Designing a nanobody against a secreted Colletotrichum protein

The target was a secreted protein from the Colletotrichum orbiculare species complex: MRITTALSALSIVSGAFAGCFTSGEESHPTEANIYFHIWRGCQSWFRPDYKPFESRSICLFDRTGQRWDLVVTHEENQDNALVDRHCYYGLAEQAQCKFGGERRVGPFTFRADPQSGDCPEDVPGVQVVDASGEALAEFDEDVVTASSTEEAT

The starting nanobody, numbered sequentially rather than by an antibody scheme, was: QVQLQESGGGLVQAGGSLRLSCAASGRTLEPNDVGWFRQAPGKEREFVAAIYAFEDSTKYVDSVKGRFTISRDNSKNTVYLEMNSLKPEDTAVYYCGAPGPGADDIRVPSELDYWGQGTQVTVSS

All structures and outcomes described here were computed, and none was confirmed by experiment.

The first round introduced Arg27→His in the binder's CDR1 loop and Pro99→Val in CDR3. In their presence, predicted binding was greatly diminished, and the starting design remained the incumbent, the best so far. Arg27 had hydrogen-bonded to the backbone of target Gln96, while Pro99 had rested on target Tyr89. The variant had no reliable pose. Histidine's shorter reach or the loss of proline's rigidity could have been responsible.

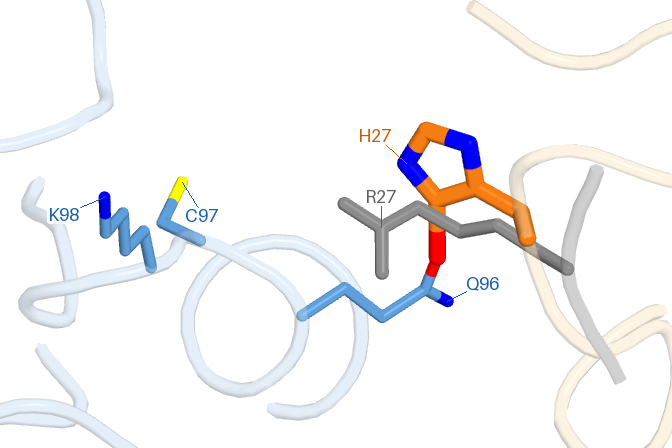
Arg27→His beside target Gln96, Cys97 and Lys98, with the old side chain gray, the new one orange and target residues blue. These views use one predicted model apiece and draw its polar contacts as dashes; the text goes by what most predictions agree on, which may be fewer bonds.

With Asp33→Trp in CDR1 and Phe54→Leu in CDR2 in place, predicted binding fell steeply. Asp33 had formed a salt bridge with target Arg85 and a hydrogen bond with target Tyr89, and Phe54 had lain against the target's aromatic patch of Tyr35, Phe36, Trp39 and Tyr88. Tryptophan cannot supply the negative charge, and leucine has no flat ring, so either might explain why no dependable pose emerged.

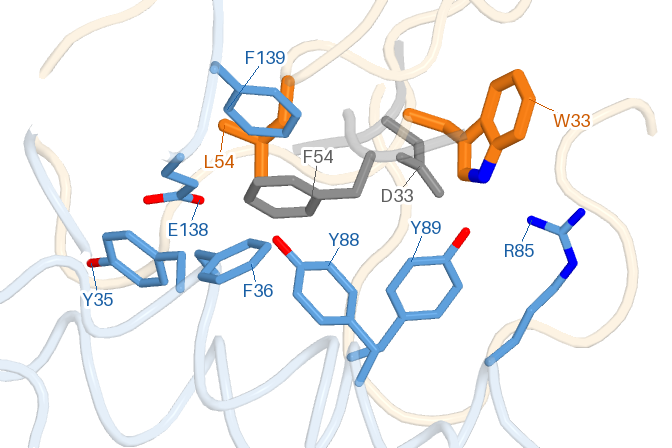
Phe54→Leu and Asp33→Trp laid onto the earlier pose, near target Tyr35, Phe36, Arg85, Tyr88 and Tyr89.

Against the target, Ser57→Asn in CDR2 and Tyr114→Phe in CDR3 made for an essentially unchanged binder in the prediction, and the incumbent stayed. Neither residue at position 57 made steady contact. Tyr114 had only grazed target Glu93, and phenylalanine lost that touch, while a shift in pose brought binder Glu30 onto target Tyr35. Little seemed to depend on either mutated side chain at this stage.

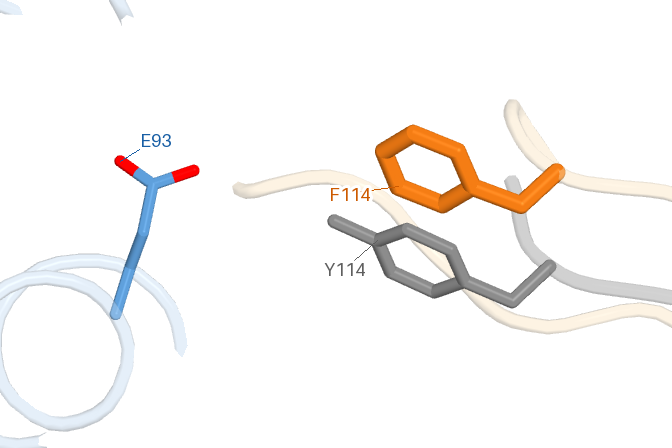
Tyr114→Phe beside target Glu93.

In the presence of Asn32→Ile in CDR1 and Ser57→Glu in CDR2, predicted binding was enhanced, and this variant became the incumbent. Ile32 brushed target Tyr88 and Gln96 just as asparagine had. Glu57 came within marginal reach of target Arg85, where a negative charge could be welcome. As the pose moved, binder Thr28 gained a backbone hydrogen bond to target Gln96, and binder Ala103 left target Tyr89. These small changes did not clearly explain the gain.

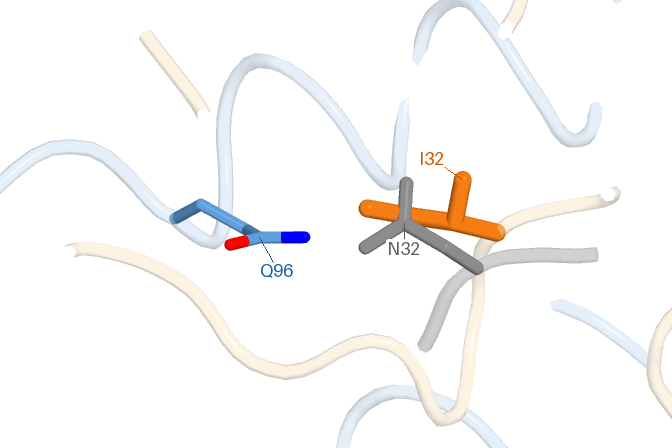
Asn32→Ile beside target Gln96.

With Glu30→Phe and Asp33→Ile in place, both in CDR1, predicted binding dropped sharply. No trustworthy pose was found. Glu30 had only skimmed target Asn33, Tyr35 and Tyr88, whereas Asp33 had held target Arg85 and Tyr89 through polar bonds that isoleucine cannot form. Losing the aspartate was the likelier cause, although the bulky Phe30 may have contributed.

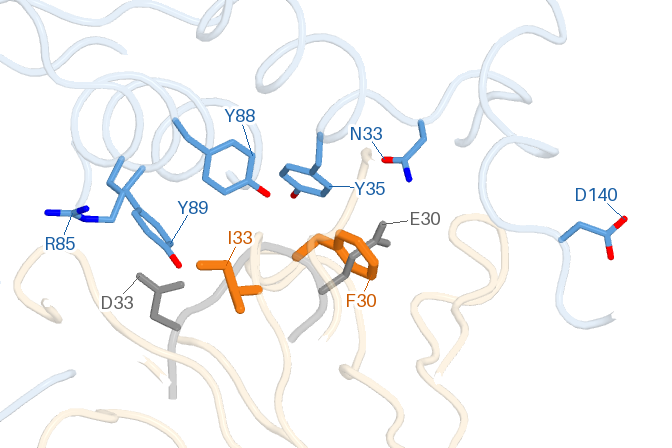
Glu30→Phe and Asp33→Ile near target Asn33, Tyr35, Arg85, Tyr88 and Tyr89.

The next round paired Thr28→Asn in CDR1 with Phe54→Leu, which made for a far worse predicted binder. Thr28 had packed against target Tyr35 and bonded to target Gln96 through the backbone, and Phe54 had covered the aromatic patch. Again the pose could not be placed with confidence. Leu54 had now accompanied this result with two different partners, suggesting that the position needed a ring.

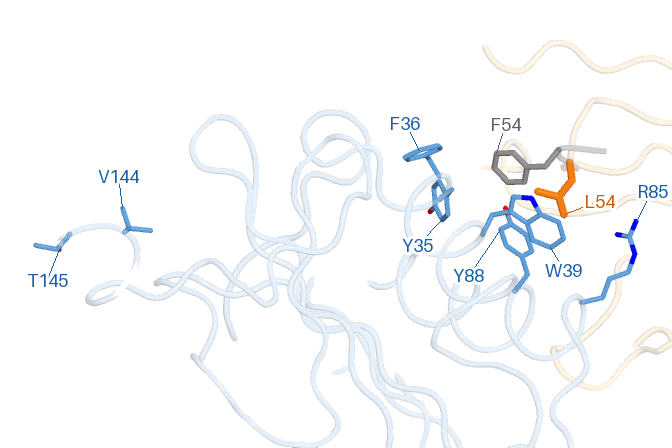
Phe54→Leu near target Tyr35, Phe36, Trp39 and Tyr88.

In the presence of Ala53→Trp in CDR2 and Asp104→Gln in CDR3, binding appeared stronger in the model, and both mutations were carried forward. Alanine had reached only target Tyr88, but tryptophan's broad indole spread across target Tyr35, Phe36, Trp39 and Tyr88. Gln104 exchanged a hydrogen bond to target His86 for packing on target Val83.

The pose adjusted, taking binder Thr28 and Phe54 off target Tyr35, bringing binder Pro31 against target Gln96, and settling binder Ala103 and Ile106 on target Tyr89. Fuller burial of the aromatic patch was a plausible source of the gain, though the two mutations were not tested apart.

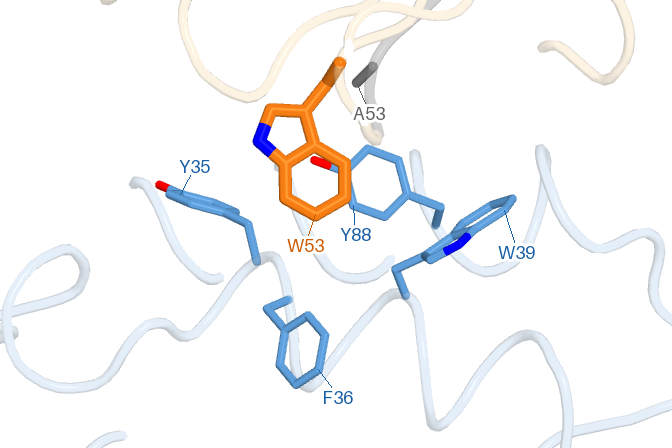
Ala53→Trp with target Tyr35, Phe36, Trp39 and Tyr88.

With Glu30→Ser in CDR1 and Phe54→Tyr in CDR2 in place, predicted binding rose, giving a new incumbent. Position 30 had no lasting contact before or after. Phe54 had by now been resting only on target Trp39, and in the shifted pose tyrosine reached target Phe36 as well. Keeping a ring while extending its contact may have helped, but an indirect effect of Ser30 could not be excluded.

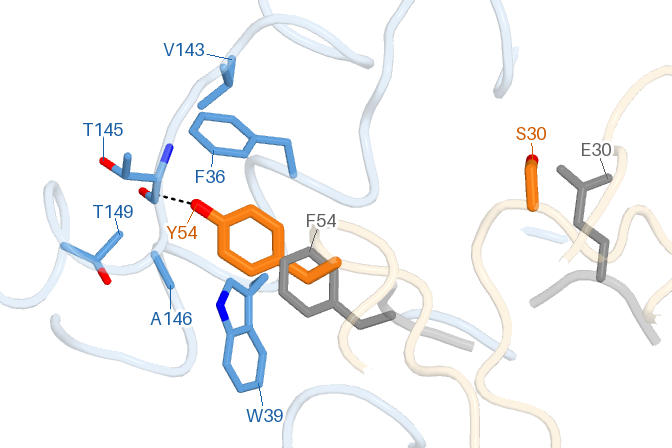
Phe54→Tyr and Glu30→Ser, with target residues including Phe36 and Trp39.

Against the target, Ile32→Glu in CDR1 and Tyr52→Phe in CDR2 made for a much poorer predicted binder. Ile32 had lightly touched target Gln96, and Tyr52 had packed against target Arg85. The variant yielded no credible pose. Glutamate may have been repelled by nearby target Glu93, or the tyrosine hydroxyl may have mattered more than its contacts revealed.

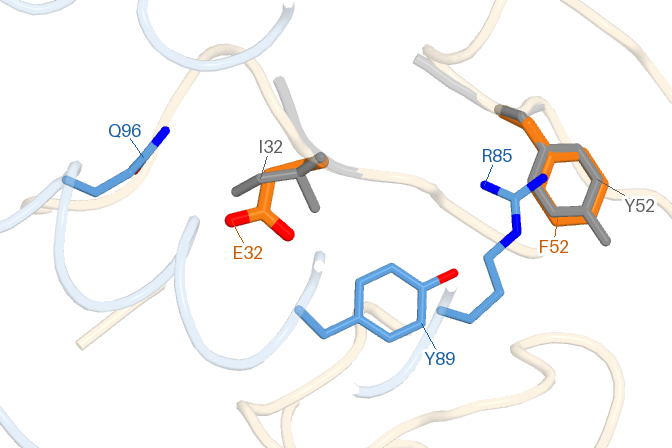
Tyr52→Phe and Ile32→Glu laid onto the earlier pose, near target Arg85, Tyr89 and Gln96.

In the presence of three CDR1 mutations, Arg27→Gln, Thr28→Pro and Ile32→Arg, predicted binding was enhanced, and all three entered the incumbent. Gln27 kept arginine's packing against target Gln96. Pro28 gave up the backbone hydrogen bond to that residue and only brushed it and target Thr30, while the shifted pose took binder Ile106 off target Tyr89.

Where isoleucine had hardly made contact, Arg32 formed a salt bridge with target Glu93 and a hydrogen bond with target Gln96. Its long, positively charged side chain suited these neighbours and offered the most direct explanation, although the gain belonged to the three mutations together.

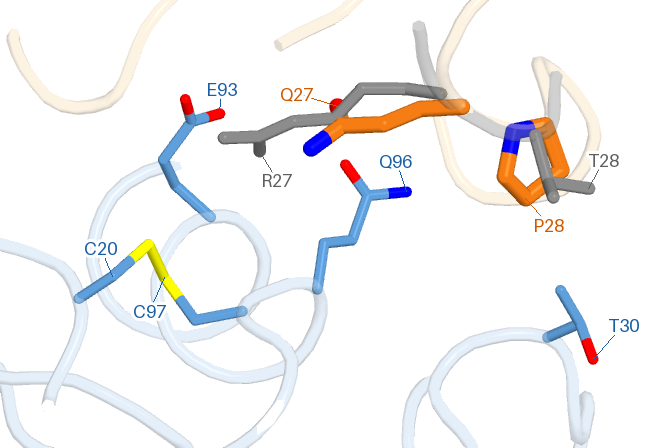
Arg27→Gln and Thr28→Pro near target Thr30, Glu93 and Gln96.

With Gln27→Arg, Tyr54→Phe and Gln104→Asp in place, restoring a starting residue in each CDR, predicted binding fell a long way. Arg27 added hydrogen bonds to target Ser27 and the backbone of target Gln96. Phe54 kept target Trp39 but traded Phe36 for Tyr88, and Asp104 replaced packing on target Val83 and His86 with a hydrogen bond to the histidine.

In the altered pose, binder Ser30 gained contacts with target Tyr35 and Gln96, but Arg32 lost its salt bridge and Trp53 lost target Tyr35 and Trp39. The new bonds apparently could not compensate, illustrating how a mutation may act through residues that were never changed.

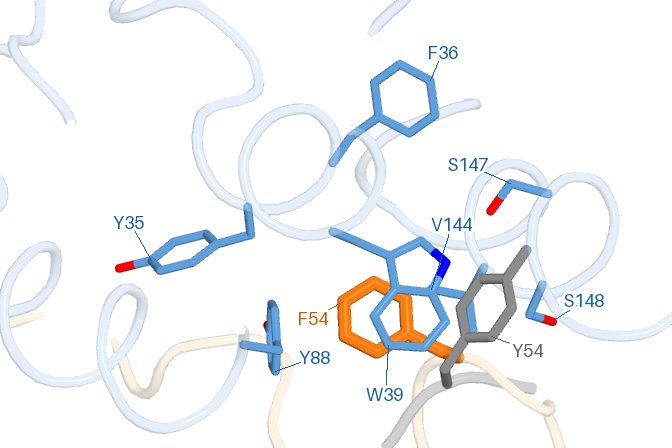
Tyr54→Phe near target Tyr35, Phe36, Trp39 and Tyr88.

Combining Asp33→Gln in CDR1 with Pro101→Met in CDR3 made for a far weaker binder in the prediction. Glutamine can hydrogen-bond but lacks the charge that had paired Asp33 with target Arg85. Pro101 had fitted against target Glu93, Arg103 and Val105, and a long, flexible methionine may not have preserved that fit. Without a reliable pose, the two effects could not be separated.

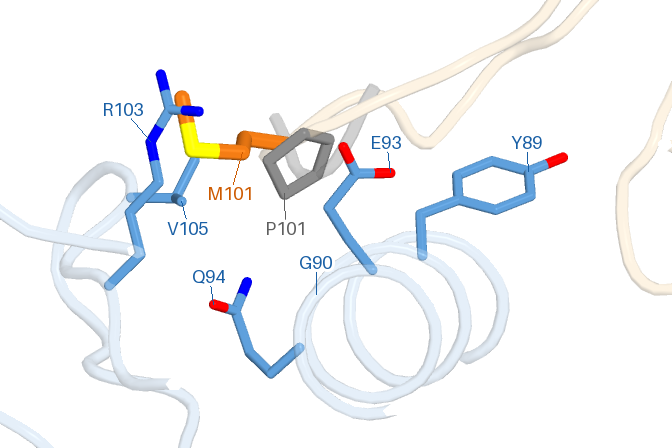
Pro101→Met laid onto the earlier pose, near target Glu93, Arg103 and Val105.

In the presence of Tyr52→Trp in CDR2 and Gly100→Phe in CDR3, predicted binding was severely diminished. Tyr52 had lain against target Arg85, and Gly100 had sat just touching target Tyr89 and Glu93. Both replacements added bulk close to the target, so crowding was a reasonable guess for why no convincing pose remained.

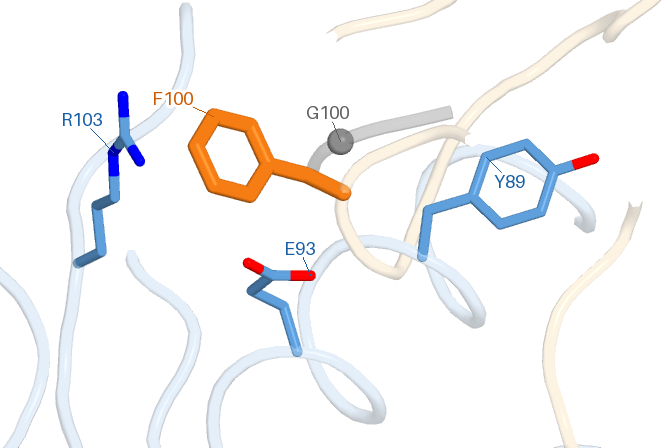
Gly100→Phe laid onto the earlier pose, near target Tyr89, Glu93 and Arg103.

With Asp33→Arg in CDR1 and Pro99→Gly and Gly100→Leu in CDR3 in place, predicted binding fell drastically. The pose was again unresolved. Arg33 would have put a positive charge opposite target Arg85, where a salt bridge had been. Gly99 removed the ring that had packed on target Tyr89, and Leu100 added a side chain where there may have been no room.

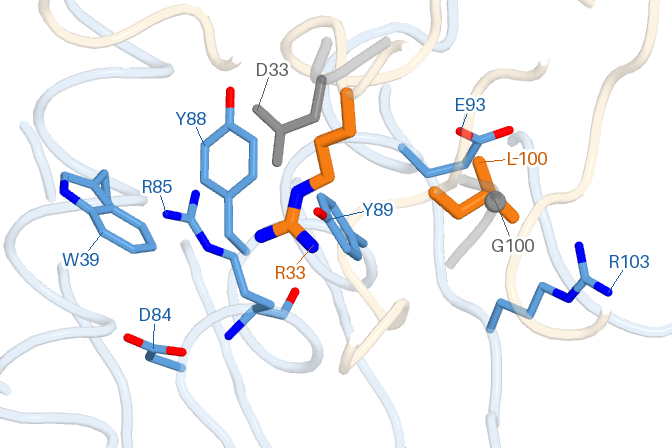
Asp33→Arg and Gly100→Leu laid onto the earlier pose, near target Arg85, Tyr89 and Glu93.

Against the target, Arg32→Lys in CDR1 with Gly100→Phe made for a much worse predicted binder. The nanobody adopted a different pose, in which Phe100 lay on target Cys20, away from Tyr89 and Glu93. Lysine retained the charge yet kept neither of arginine's bonds to target Glu93 and Gln96. Because the phenylalanine may have forced the move, this was no clean test of lysine.

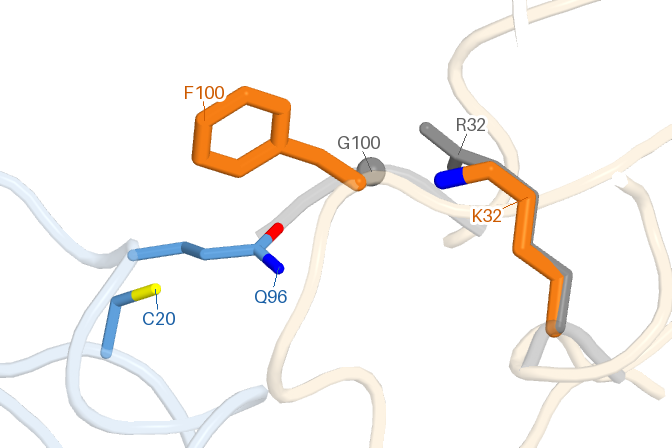
Arg32→Lys and Gly100→Phe with target Cys20 and Gln96, the old binder laid onto the new pose.

In the presence of Pro28→Thr and Pro31→Arg, both in CDR1, binding appeared greatly weakened in the model. Thr28 lost proline's faint contacts with target Thr30 and Gln96, while Arg31 kept the packing on target Tyr35 and the backbone hydrogen bond to target Tyr88. The pose shifted, but the contacts did not account for so large a loss. Removing both prolines may have loosened the loop.

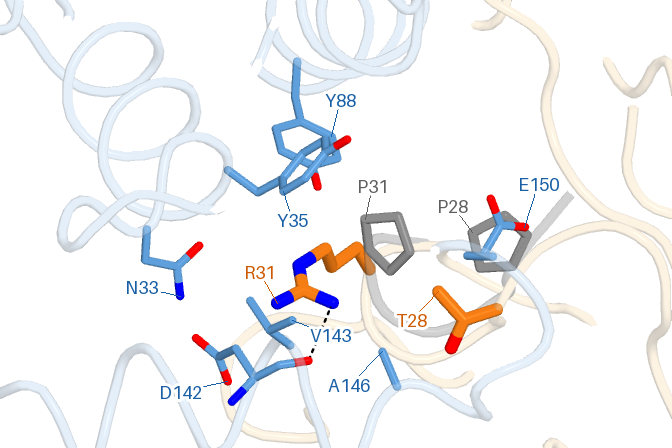
Pro31→Arg and Pro28→Thr, with target residues including Asn33, Tyr35 and Tyr88.

With Pro28→His in CDR1 and Trp53→Phe in CDR2 in place, predicted binding declined steeply. His28 packed on target Pro29 and Gln96 and made a backbone hydrogen bond to target Tyr35. Phe53, however, left the aromatic patch for target Phe139, forfeiting tryptophan's hydrogen bond to target Tyr88. Binder Tyr54 and Glu55 picked up target Tyr88 and Trp39, respectively, but Arg32 lost its salt bridge. The smaller ring, which lacks the indole NH, may have been unable to hold the pose.

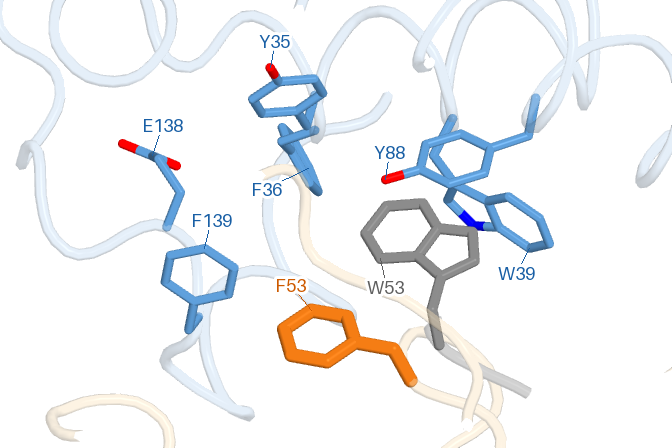
Trp53→Phe with target Tyr35, Phe36, Trp39, Tyr88 and Phe139.

Against the target, Arg32→Ser in CDR1 and Tyr114→His in CDR3 made for a far poorer predicted binder. In the incumbent, Arg32 and Tyr114 both bonded to target Glu93, the tyrosine having become more engaged since the third round. Ser32 merely grazed target Gln96, His114 made no steady contact, and binder Gln104 slipped off target His86. Both shorter side chains probably fell short of the glutamate.

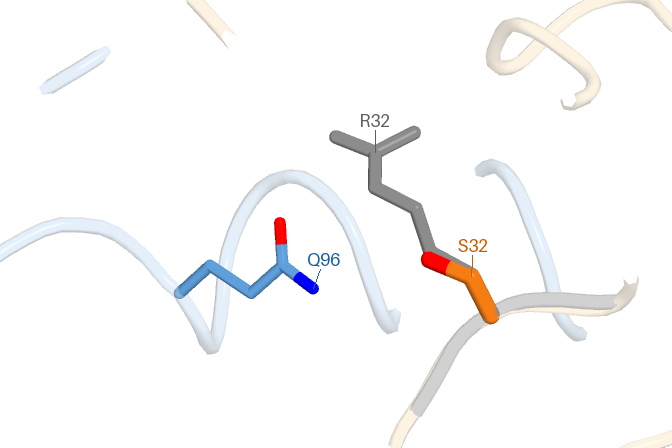
Arg32→Ser beside target Gln96, the old binder laid onto the new pose.

The best design overall was the incumbent from round ten, which had a confidently modelled interface and was predicted to bind far better than the start. It carried Arg27→Gln, Thr28→Pro, Glu30→Ser, Asn32→Arg, Ala53→Trp, Phe54→Tyr, Ser57→Glu and Asp104→Gln: QVQLQESGGGLVQAGGSLRLSCAASGQPLSPRDVGWFRQAPGKEREFVAAIYWYEDETKYVDSVKGRFTISRDNSKNTVYLEMNSLKPEDTAVYYCGAPGPGAQDIRVPSELDYWGQGTQVTVSS

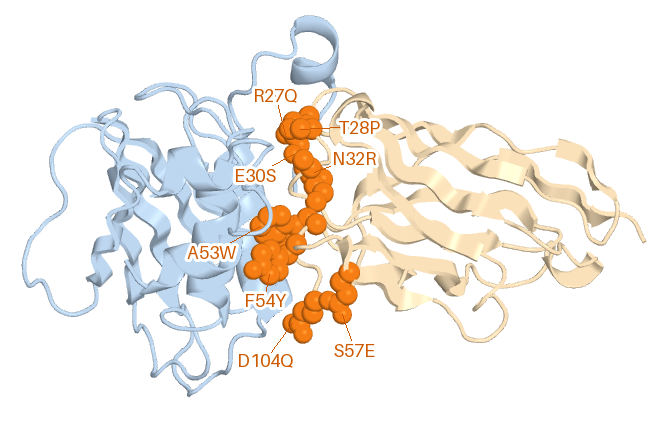
The final complex, with the target pale blue, the binder pale orange and side chains that differ from the start shown as orange spheres.

Since mutations always came in groups, the preferences at individual positions remained inferences. The predictions favored large aromatic side chains on the target's helical patch of Tyr35, Phe36, Trp39 and Tyr88, with binder Trp53 spanning it, Tyr54 alongside and Pro31 against Tyr35. They also favored matched charges, with binder Asp33 engaging target Arg85 and Tyr89, and binder Arg32 engaging target Glu93 and Gln96, supported at Glu93 by binder Tyr114. Around these anchors, binder Tyr52 lay on target Arg85, Gln27 on target Gln96, and Gln104 on target Val83 and His86. A compact CDR3 stretch of Pro99, Gly100, Pro101 and Ala103 fitted against target Tyr89, Glu93, Arg103 and Val105.

The predictions disfavored variants that replaced binder Asp33 or Tyr52, put leucine at 54, shrank Trp53, added bulk at 100 or removed the interface prolines. An acidic residue at 32 also accompanied a large predicted loss, and new contacts elsewhere did not rescue any variant that lost the salt bridge between binder Arg32 and target Glu93.